The target is a putative transcription regulator containing an HTH domain, from Desulfovibrio ferrophilus.

Target sequence: MEKIIVNLCESLHLQKPNRQARLKAWMVTYGLESRELARAAGVSPQMMSMIISGRRAPRERIERLVQAGVPRELLPDPREGKRSSSSSIA

Starting nanobody, numbered sequentially along the chain: QVQLVESGGGLVQAGGSLRLSCAASGFAILFNSMYWYRQAPGKEREWVAAISNKGTSTRYADSVKGRFTISRDNAKNTVYLQMNSLKPEDTAVYYCNVKIMRSLSYAENYWGQGTQVTVSA

Predicted complex (target, then binder):
């Protein structure tokens, strides 16, 4: 039985990769290394690793990366990193 | 705020050389391909040269190949166009350009104000 792939993403059930995977793919496309992003954000290599993984999302550093030219949707959302306690004030 | 400022234009005799600069601010050219365009009087703006973000790939319009060289200095956030063996046909306003991917589905297109290059016969 032949397998015809007309839309590779859909055929391979390539769900949109998670944000981190998409950021890494973007970096590979542009030949960019973590240290170059770290320099642009003004952060240590360790902090940049945490930003890439989404373990940290410092708003000011994220905005510096967006301003430098990193697409916003590839970076962690600072609002998701710390849920407001508005629902928990009750 | 994104800004591109070209400089280095002027009047030069045919066969001469000029070096254009494009100073960028408000973004990092390291993350973006950069472009030169030109527009002669009464003509549409046309692409001249492109350079990848790391400078590992360059492309040129056929009319300028072998005479023009695009380069970048990412530490100075600046792109250059070295123009040699200039011809009267090269007379135009030269524009620096960047397309910044703000999202994977949307880019912002920015232009400088341009610098005039005039090549006399």
């Amino acid at each position: 039985m032949e397998k015809i792939i007309v839309n590779l993403c859909e055929s391979l059930h390539l769900q949109k990769p998670n944000r981190q995977a998409r950021l890494k793919a973007w970096m590979v496309t542009y030949g960019l290394e973590s240290r170059e992003l770290a320099r642009a954000a003004g952060v240590s290599p360790q902090m940049m690793s945490m930003i890439i993984s989404g373990r940290r999302a410092p708003r000011e550093r994220i905005e510096r990366l967006v301003q430098a030219g990193v697409p916003r949707e590839l970076l962690p959302d600072p609002r998701e990193g710390k849920r407001s306690s508005s629902s928990s004030i009750a | 705020q994104v800004q591109l400022v070209e400089s280095g234009g002027g009047l030069v005799q045919a066969g001469g050389s000029l070096r254009l600069s494009c100073a960028a601010s408000g973004f990092a050219i390291l993350f973006n391909s950069m472009y030169w365009y030109r527009q002669a009087p009464g003509k549409e703006r046309e692409w001249v040269a492109a350079i990848s973000n790391k400078g590992t790939s360059t492309r040129y319009a056929d009319s300028v190949k072998g005479r023009f060289t695009i380069s970048r200095d990412n530490a100075k956030n600046t792109v250059y166009l070295q123009m040699n063996s200039l011809k009267p046909e090269d007379t135009a306003v030269y524009y620096c350009n960047v397309k910044i991917m703000r999202s994977l589905s949307y880019a912002e297109n920015y232009w400088g104000q341009g610098t005039q290059v005039t090549v006399s016969a």

All structures and changes in binding described here are computed predictions, not laboratory measurements.

What happens when the binder's Leu30 is mutated to Tyr and its Asn53 to Leu? Leu30, in CDR1, rests against target Leu32 and Glu36, while Asn53, in CDR2, lies against target Tyr30 and hydrogen-bonds to its backbone.

The pair is predicted to diminish binding sharply, so the starting design remains the reference, the best design so far. The variant has no reliable placement on the target, and the two mutations cannot be judged separately.

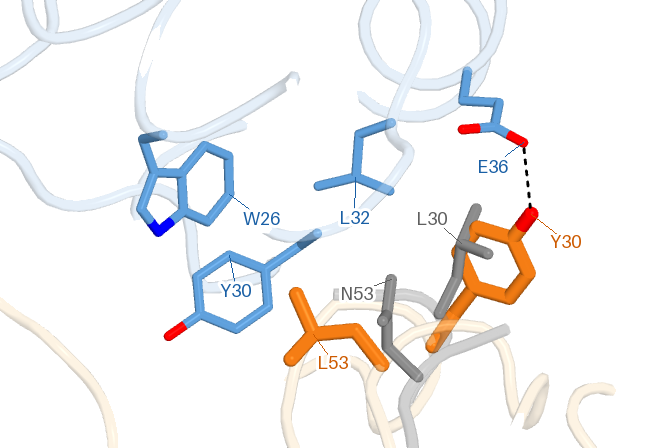
Leu30 to Tyr and Asn53 to Leu near target Trp26, Tyr30, Leu32 and Glu36, with old side chains gray, new ones orange and target residues blue. These views use one predicted model apiece and draw its polar contacts as dashes; the text goes by what most predictions agree on, which may be fewer bonds.

What does Phe31 to Ser do? This CDR1 ring sits among target Leu32, Leu37, Ala40, Ala68, Gly69 and Val70.

Predicted binding diminishes greatly, and no dependable complex emerges. A small, polar serine probably leaves this hydrophobic pocket unfilled.

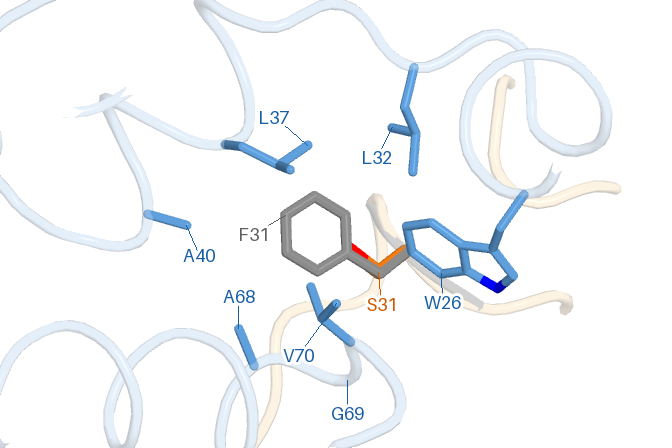
Phe31 to Ser, overlaid on the reference pose, with target Leu32, Leu37, Ala40, Ala68 and Val70.

How does Ser103 to Val fare? In CDR3, Ser103 only grazes target Pro71 and Glu73.

Binding is predicted to stay about the same, and the mutation is not kept. Valine brushes the same residues, apparently burying too little surface to matter.

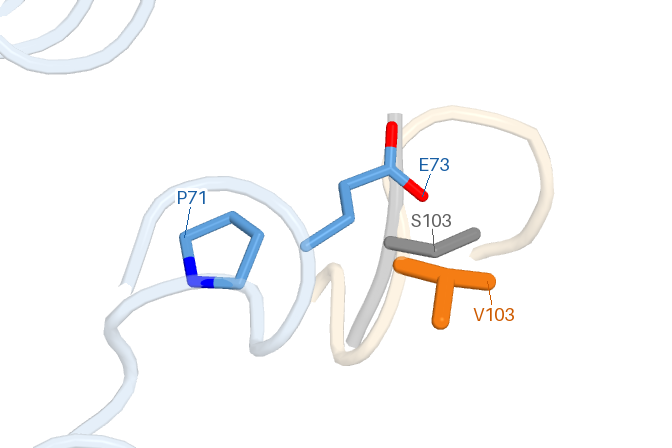
Ser103 to Val beside target Pro71 and Glu73.

What follows from Ala28 to Trp? This CDR1 alanine touches target Ala68, and their backbones share a hydrogen bond.

The mutation is predicted to boost binding, and this variant becomes the reference. Trp28 preserves both interactions and also reaches target Arg39 and Ala40. Its broad indole ring probably helps by covering helix surface that a methyl group cannot reach.

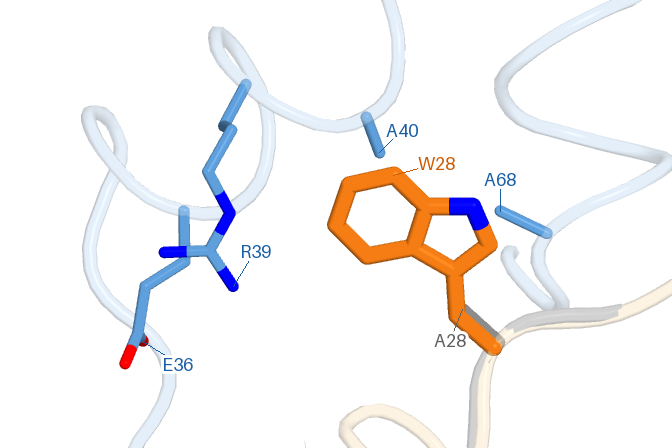
Ala28 to Trp with target Glu36, Arg39, Ala40 and Ala68.

What is the effect of Ile100 to Val? This CDR3 residue makes only glancing contact with target Gly69.

Predicted binding is essentially unchanged, so the reference keeps isoleucine. Valine meets Gly69 just as lightly, suggesting that the missing carbon does little at the interface.

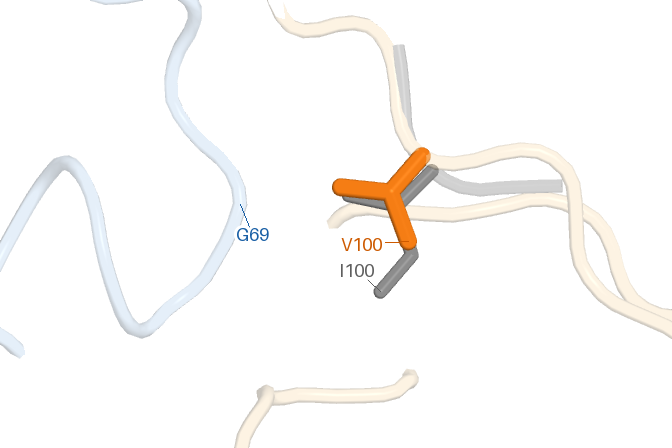
Ile100 to Val next to target Gly69.

What comes of mutating Phe31 to Ile? The binder's phenylalanine occupies the pocket lined by target Leu32, Leu37, Ala40 and Ala68 to Val70.

This is predicted to diminish binding severely, and the variant cannot be placed with confidence. Hydrophobicity alone seems insufficient: a smaller, branched side chain probably cannot fill the space as a flat ring does.

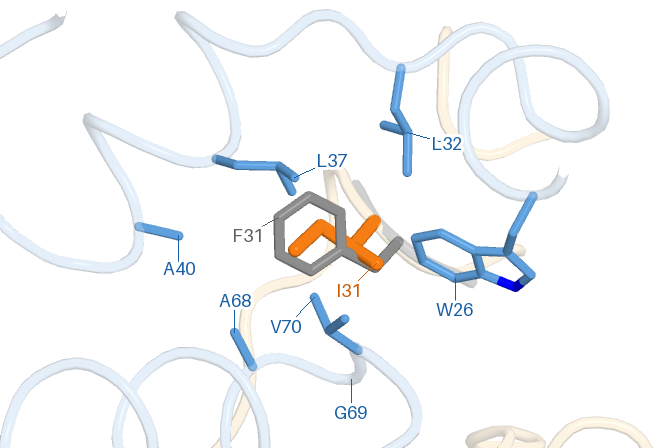
Phe31 to Ile among target Trp26, Leu32, Leu37, Ala40 and Val70.

How does the complex respond to Ser33 to Glu? Ser33, in CDR1, has no lasting contact with the target.

A boost in binding is predicted, and Glu33 joins Trp28 in the reference. The glutamate makes no consistent contact either, but in CDR3, Met101 now meets target Val6, and Leu104 forms a backbone hydrogen bond with target Leu8. The effect may be indirect; the mutated residue's own contacts do not explain it.

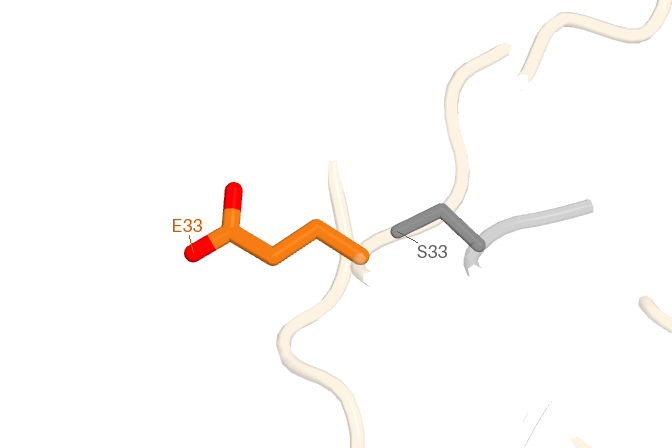
Ser33 to Glu, with no target residue near enough to be drawn.

What does Lys54 to Arg do? This CDR2 lysine hydrogen-bonds to the backbone of target Gly31 and forms a salt bridge with target Glu36.

It is predicted to diminish binding greatly. Arginine retains both interactions, but its positive charge lies near target Arg35. Repulsion from that neighbor is a plausible cause, and shows why swapping one basic residue for another need not be harmless.

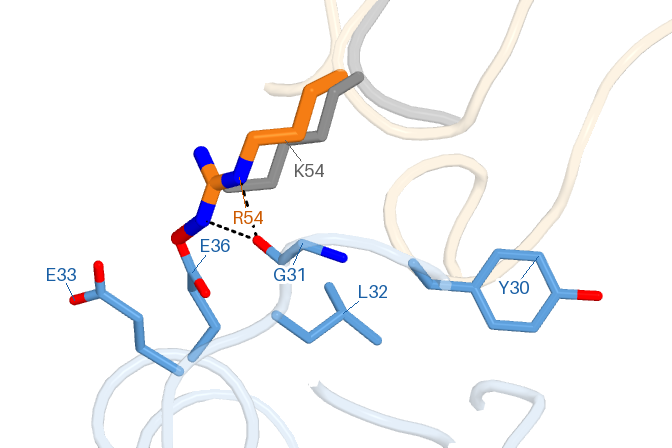
Lys54 to Arg with target Gly31, Leu32, Glu33 and Glu36.

What happens with Phe27 to Ile together with Asn109 to Lys? Phe27, in CDR1, skims target Gln67 and Ala68. Asn109, in CDR3, lies against target Glu2 and Ile4 and hydrogen-bonds to Glu2, including backbone to backbone.

Together they are predicted to diminish binding substantially. Ile27 keeps the light contacts, but Lys109 has no stable partner. The binder's Trp28 also loses its packing and hydrogen bond with target Ala68, and its Phe31 loses target Gly69. A displaced CDR1, the loss of the N-terminal contacts, or both could be responsible, so neither mutation can be singled out.

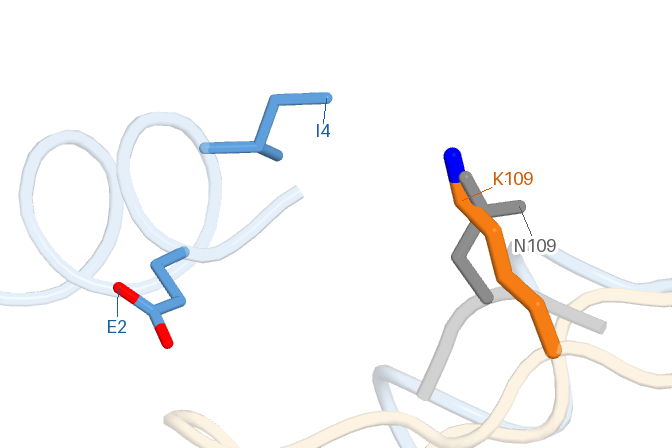
Asn109 to Lys near target Glu2 and Ile4.

How does Phe31 to Tyr fare alongside Ser103 to Arg? Phe31 fills the target's hydrophobic pocket, while Ser103 now brushes target Val6, Leu8 and Pro71 to Glu73.

Predicted binding is much diminished, with no trustworthy pose to inspect. A hydroxyl group may be hard to bury in that pocket, which fits the earlier sensitivity of position 31, but Arg103 could also contribute.

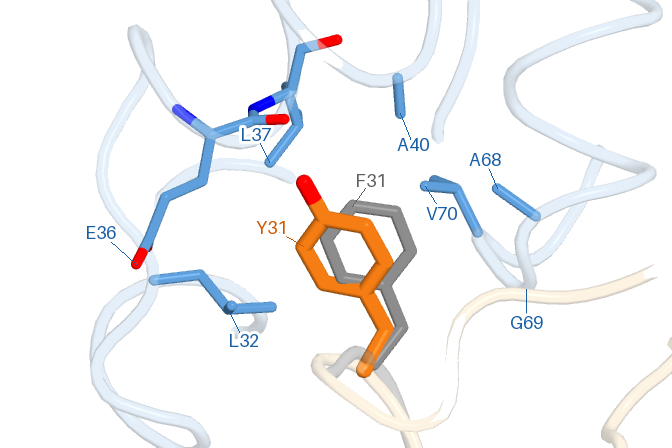
Phe31 to Tyr, overlaid on the reference pose, with target Leu32, Glu36, Leu37, Ala40 and Ala68.

What does Leu30 to Tyr do alone? The binder's leucine lies against target Leu32 and Glu36.

By itself it is predicted to diminish binding sharply. Tyrosine keeps both contacts and even adds a hydrogen bond to Glu36, while the backbone bond between binder Leu104 and target Leu8 disappears. The local contacts do not explain so large a loss, though the bulkier ring may alter how the binder sits. This mutation could account for the first variant's result without any effect from position 53.

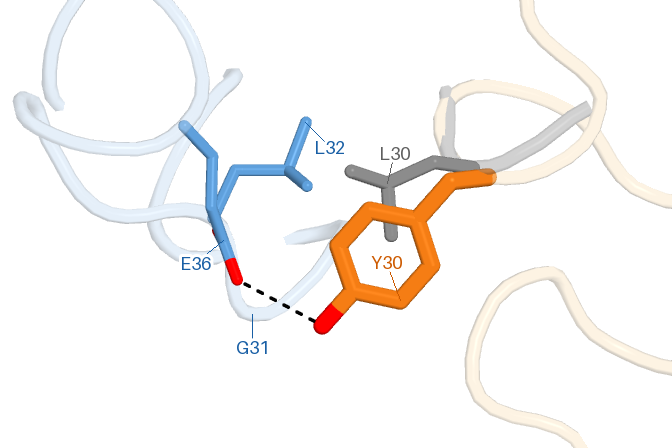
Leu30 to Tyr beside target Gly31, Leu32 and Glu36.

What follows from Tyr106 to Ala? This CDR3 tyrosine leans on target Lys3.

Binding is predicted to hold roughly steady, and the reference stands. Ala106 has no persistent contact, and binder Lys99, Met101 and Leu104 lose interactions with target Ile4, Val6 and Leu8, respectively. Meanwhile, binder Arg102 settles against target Val66 and Gln67, and binder Ser103 hydrogen-bonds to target Glu73. CDR3 appears able to trade one set of contacts for another.

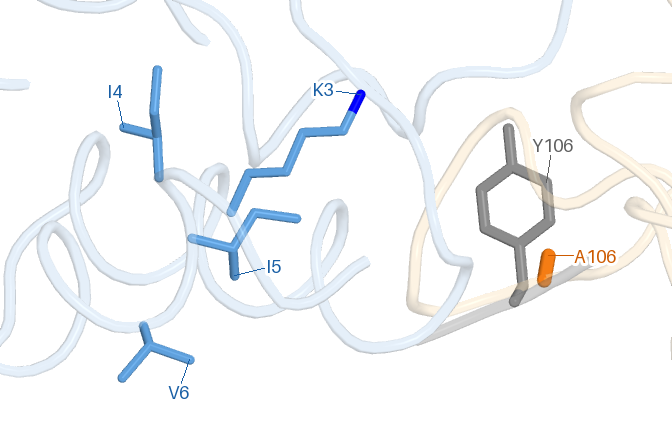
Tyr106 to Ala with target Lys3, Ile4, Ile5 and Val6.

And what of Tyr106 to Phe, at the same contact with target Lys3?

No appreciable change in binding is predicted, so tyrosine stays. Phenylalanine rests on Lys3 too. Given the alanine result, neither the hydroxyl nor the ring seems essential.

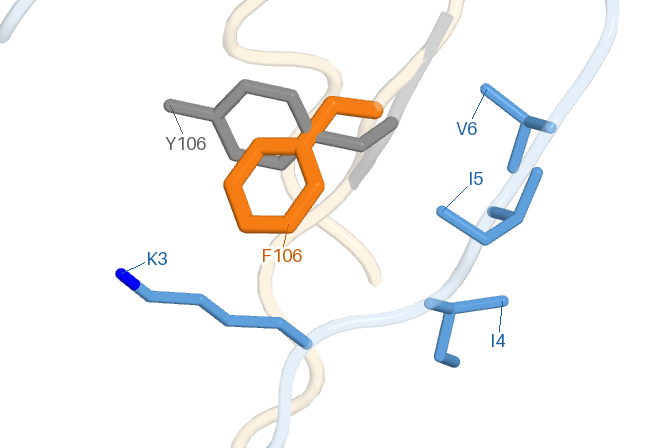
Tyr106 to Phe alongside target Lys3 to Val6.

What is the effect of Trp28 to Ala? The binder's tryptophan covers target Arg39, Ala40 and Ala68, and its backbone hydrogen-bonds to that of Ala68.

The reversal is predicted to diminish binding. Alanine keeps the interactions with Ala68 but gives up Arg39 and Ala40, supporting the inference that the indole's extra reach is what helps.

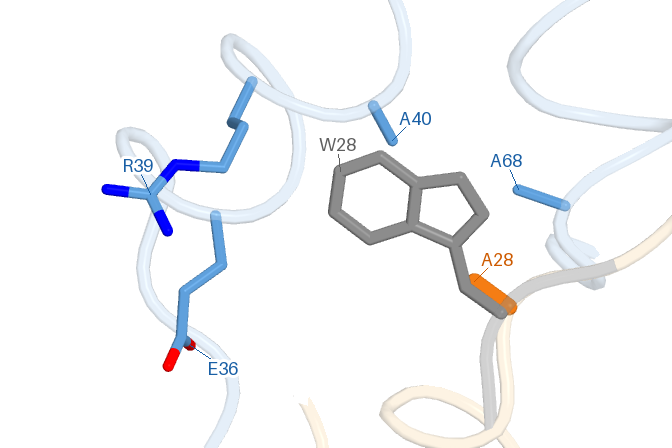
Trp28 to Ala with target Glu36, Arg39, Ala40 and Ala68.

What happens when Trp28 to Tyr is paired with Ile100 to Val? Trp28 spans target Arg39, Ala40 and Ala68, whereas Ile100 just reaches target Gly69.

Predicted binding diminishes. Tyr28 touches only Ala40 and lacks the backbone bond to Ala68, while Val100 still grazes Gly69. Since Val100 alone made little difference earlier, the smaller ring at position 28 is the likelier cause.

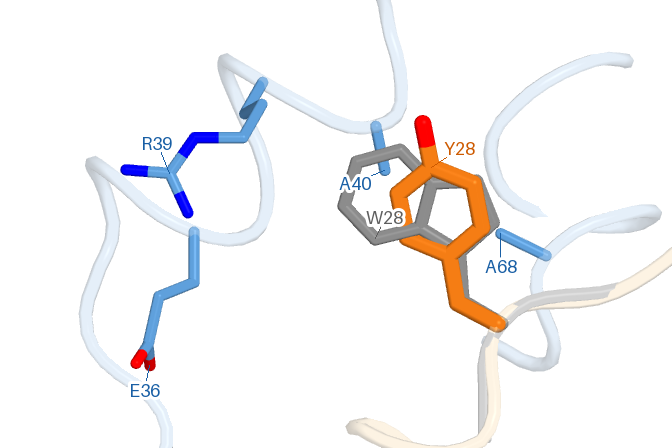
Trp28 to Tyr near target Glu36, Arg39, Ala40 and Ala68.

How does Asn53 to Ile fare with Ile100 to Val? The binder's Asn53 contacts target Tyr30 and hydrogen-bonds to its backbone, and Ile100 lightly touches target Gly69.

This combination is predicted to boost binding, and both mutations enter the reference. Ile53 gives up the hydrogen bond but lies against both Tyr30 and Leu32 of the target, and neighboring Lys54 gains packing with target Gly31. In CDR3, Val100 still skims Gly69, while Lys99 and Leu104 let go of target Ile4 and Leu8. Val100 was neutral alone, so the gain probably comes from Ile53, whose nonpolar side chain suits an aromatic ring and a leucine.

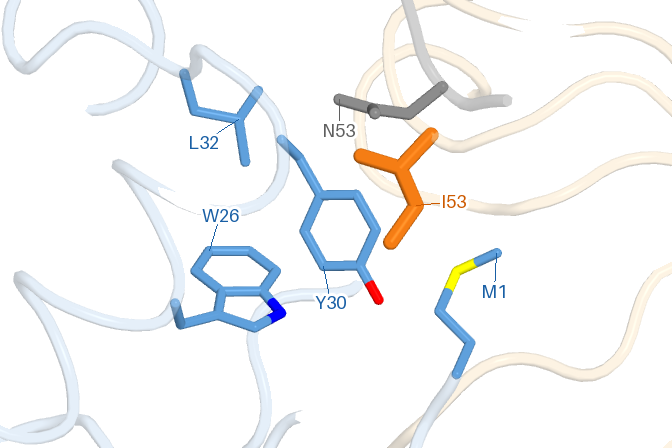
Asn53 to Ile with target Met1, Trp26, Tyr30 and Leu32.

What comes of Phe31 to Leu combined with Ser103 to Asn? Phe31 sits in the pocket around target Leu37 and Val70, and Ser103 is at the edge of target Pro71, Arg72 and Glu73.

These mutations are predicted to diminish binding heavily, and the variant finds no convincing pose. Leucine probably fits the pocket poorly, as isoleucine seemed to, although an effect of Asn103 cannot be excluded.

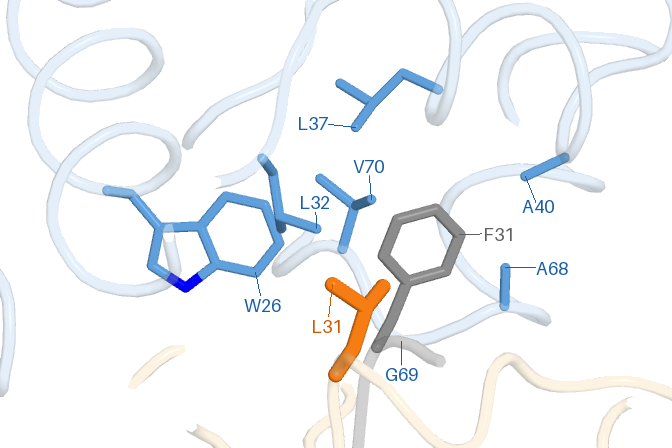
Phe31 to Leu among target Leu32, Leu37, Ala40, Ala68 and Val70.

What do Phe31 to Ile and Asn32 to Tyr do together? Phe31 occupies the same pocket, and its CDR1 neighbor Asn32 hydrogen-bonds to the backbone of target Ala68.

Again, predicted binding diminishes greatly and the placement is uncertain. Ile31 alone had a similar effect, so this shows only that adding an aromatic ring next door does not compensate.

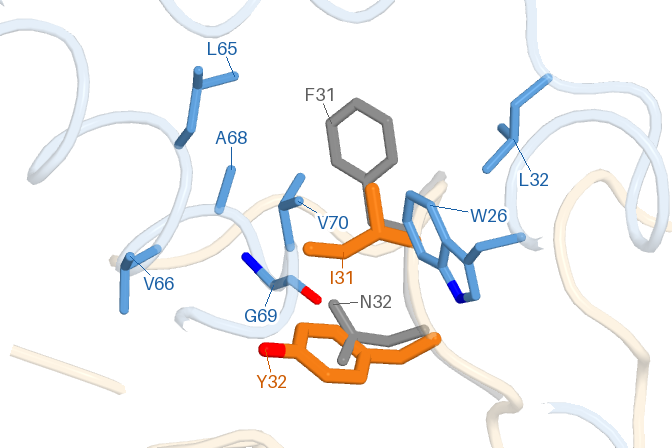
Phe31 to Ile and Asn32 to Tyr, overlaid on the reference pose, with target Trp26, Leu32, Val66, Ala68 and Val70.

What results from Trp28 to Tyr with Met101 to Pro? Trp28 lies across target Arg39, Ala40 and Ala68, while Met101, in CDR3, only brushes target Gly69 to Pro71.

The pair is predicted to diminish binding by a wide margin. Tyr28 holds on to Ala68, backbone bond included, but misses Arg39 and Ala40. Pro101 presses against target Pro71, yet binder Leu104 loses that same partner, and binder Arg102 loses its hydrogen bond to the backbone of target Gln67. The loss exceeds that of the earlier Tyr28 variant, so proline's rigid backbone may add harm by reshaping CDR3, though it is not tested alone.

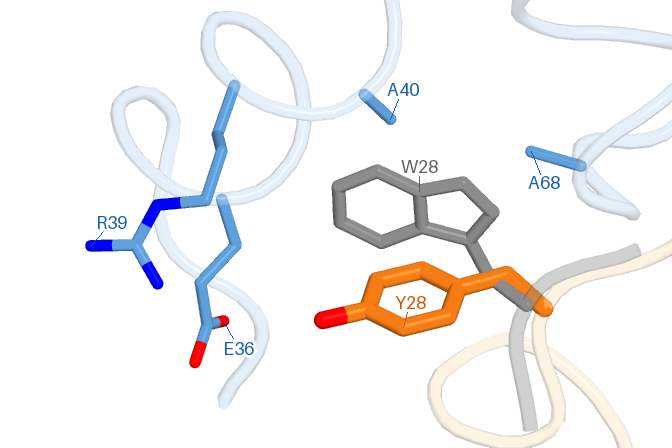
Trp28 to Tyr beside target Glu36, Arg39, Ala40 and Ala68.

The best design overall carries Ala28 to Trp, Ser33 to Glu, Asn53 to Ile and Ile100 to Val. Together these are predicted to boost binding greatly over the starting nanobody, with a confidently modelled interface.

Final sequence: QVQLVESGGGLVQAGGSLRLSCAASGFWILFNEMYWYRQAPGKEREWVAAISIKGTSTRYADSVKGRFTISRDNAKNTVYLQMNSLKPEDTAVYYCNVKVMRSLSYAENYWGQGTQVTVSA

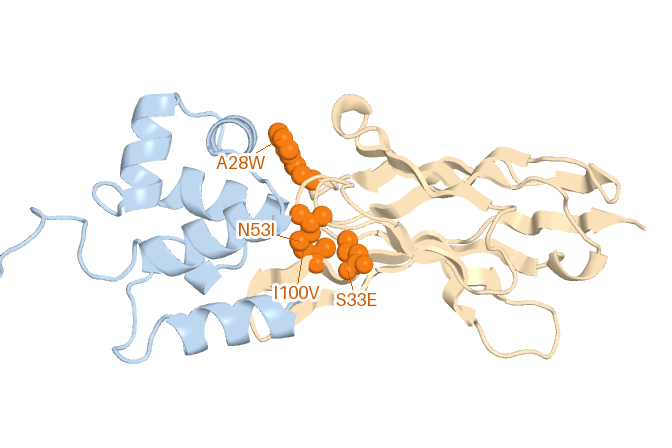
The whole final complex, with the target pale blue, the binder pale orange and the side chains that differ from the start as orange spheres.

The predictions favor a binder built around Phe31, seated in the target pocket formed by Leu32, Leu37, Ala40 and Ala68 to Val70. Every variant that replaces it, whether with a polar, aliphatic or hydroxylated aromatic residue, fares far worse. Around it, they favor tryptophan at binder position 28 to reach target Arg39 and Ala40, leucine at 30 against target Leu32 and Glu36, and a nonpolar isoleucine at 53 against target Tyr30 and Leu32. Lysine suits position 54, where it forms salt bridges with target Glu33 and Glu36 in the final model. Glutamate is favored at binder position 33, for reasons that remain unclear.

The modelled interface also includes hydrogen bonds from binder Gly26, Trp28, Asn32, Arg102 and Leu104 to the target's stretch from Val66 to Glu73, many involving backbone atoms, with Leu104 nestled against target Pro71, Glu73 and Leu74. Binder positions 100, 103 and 106 tolerate the single mutations tried, and several contacts with the target's N-terminal segment appear dispensable. Besides any change at 31, the predictions argue against smaller residues at 28, tyrosine at 30 and arginine at 54, and, less certainly, against proline at 101 and the pairing of Ile27 with Lys109.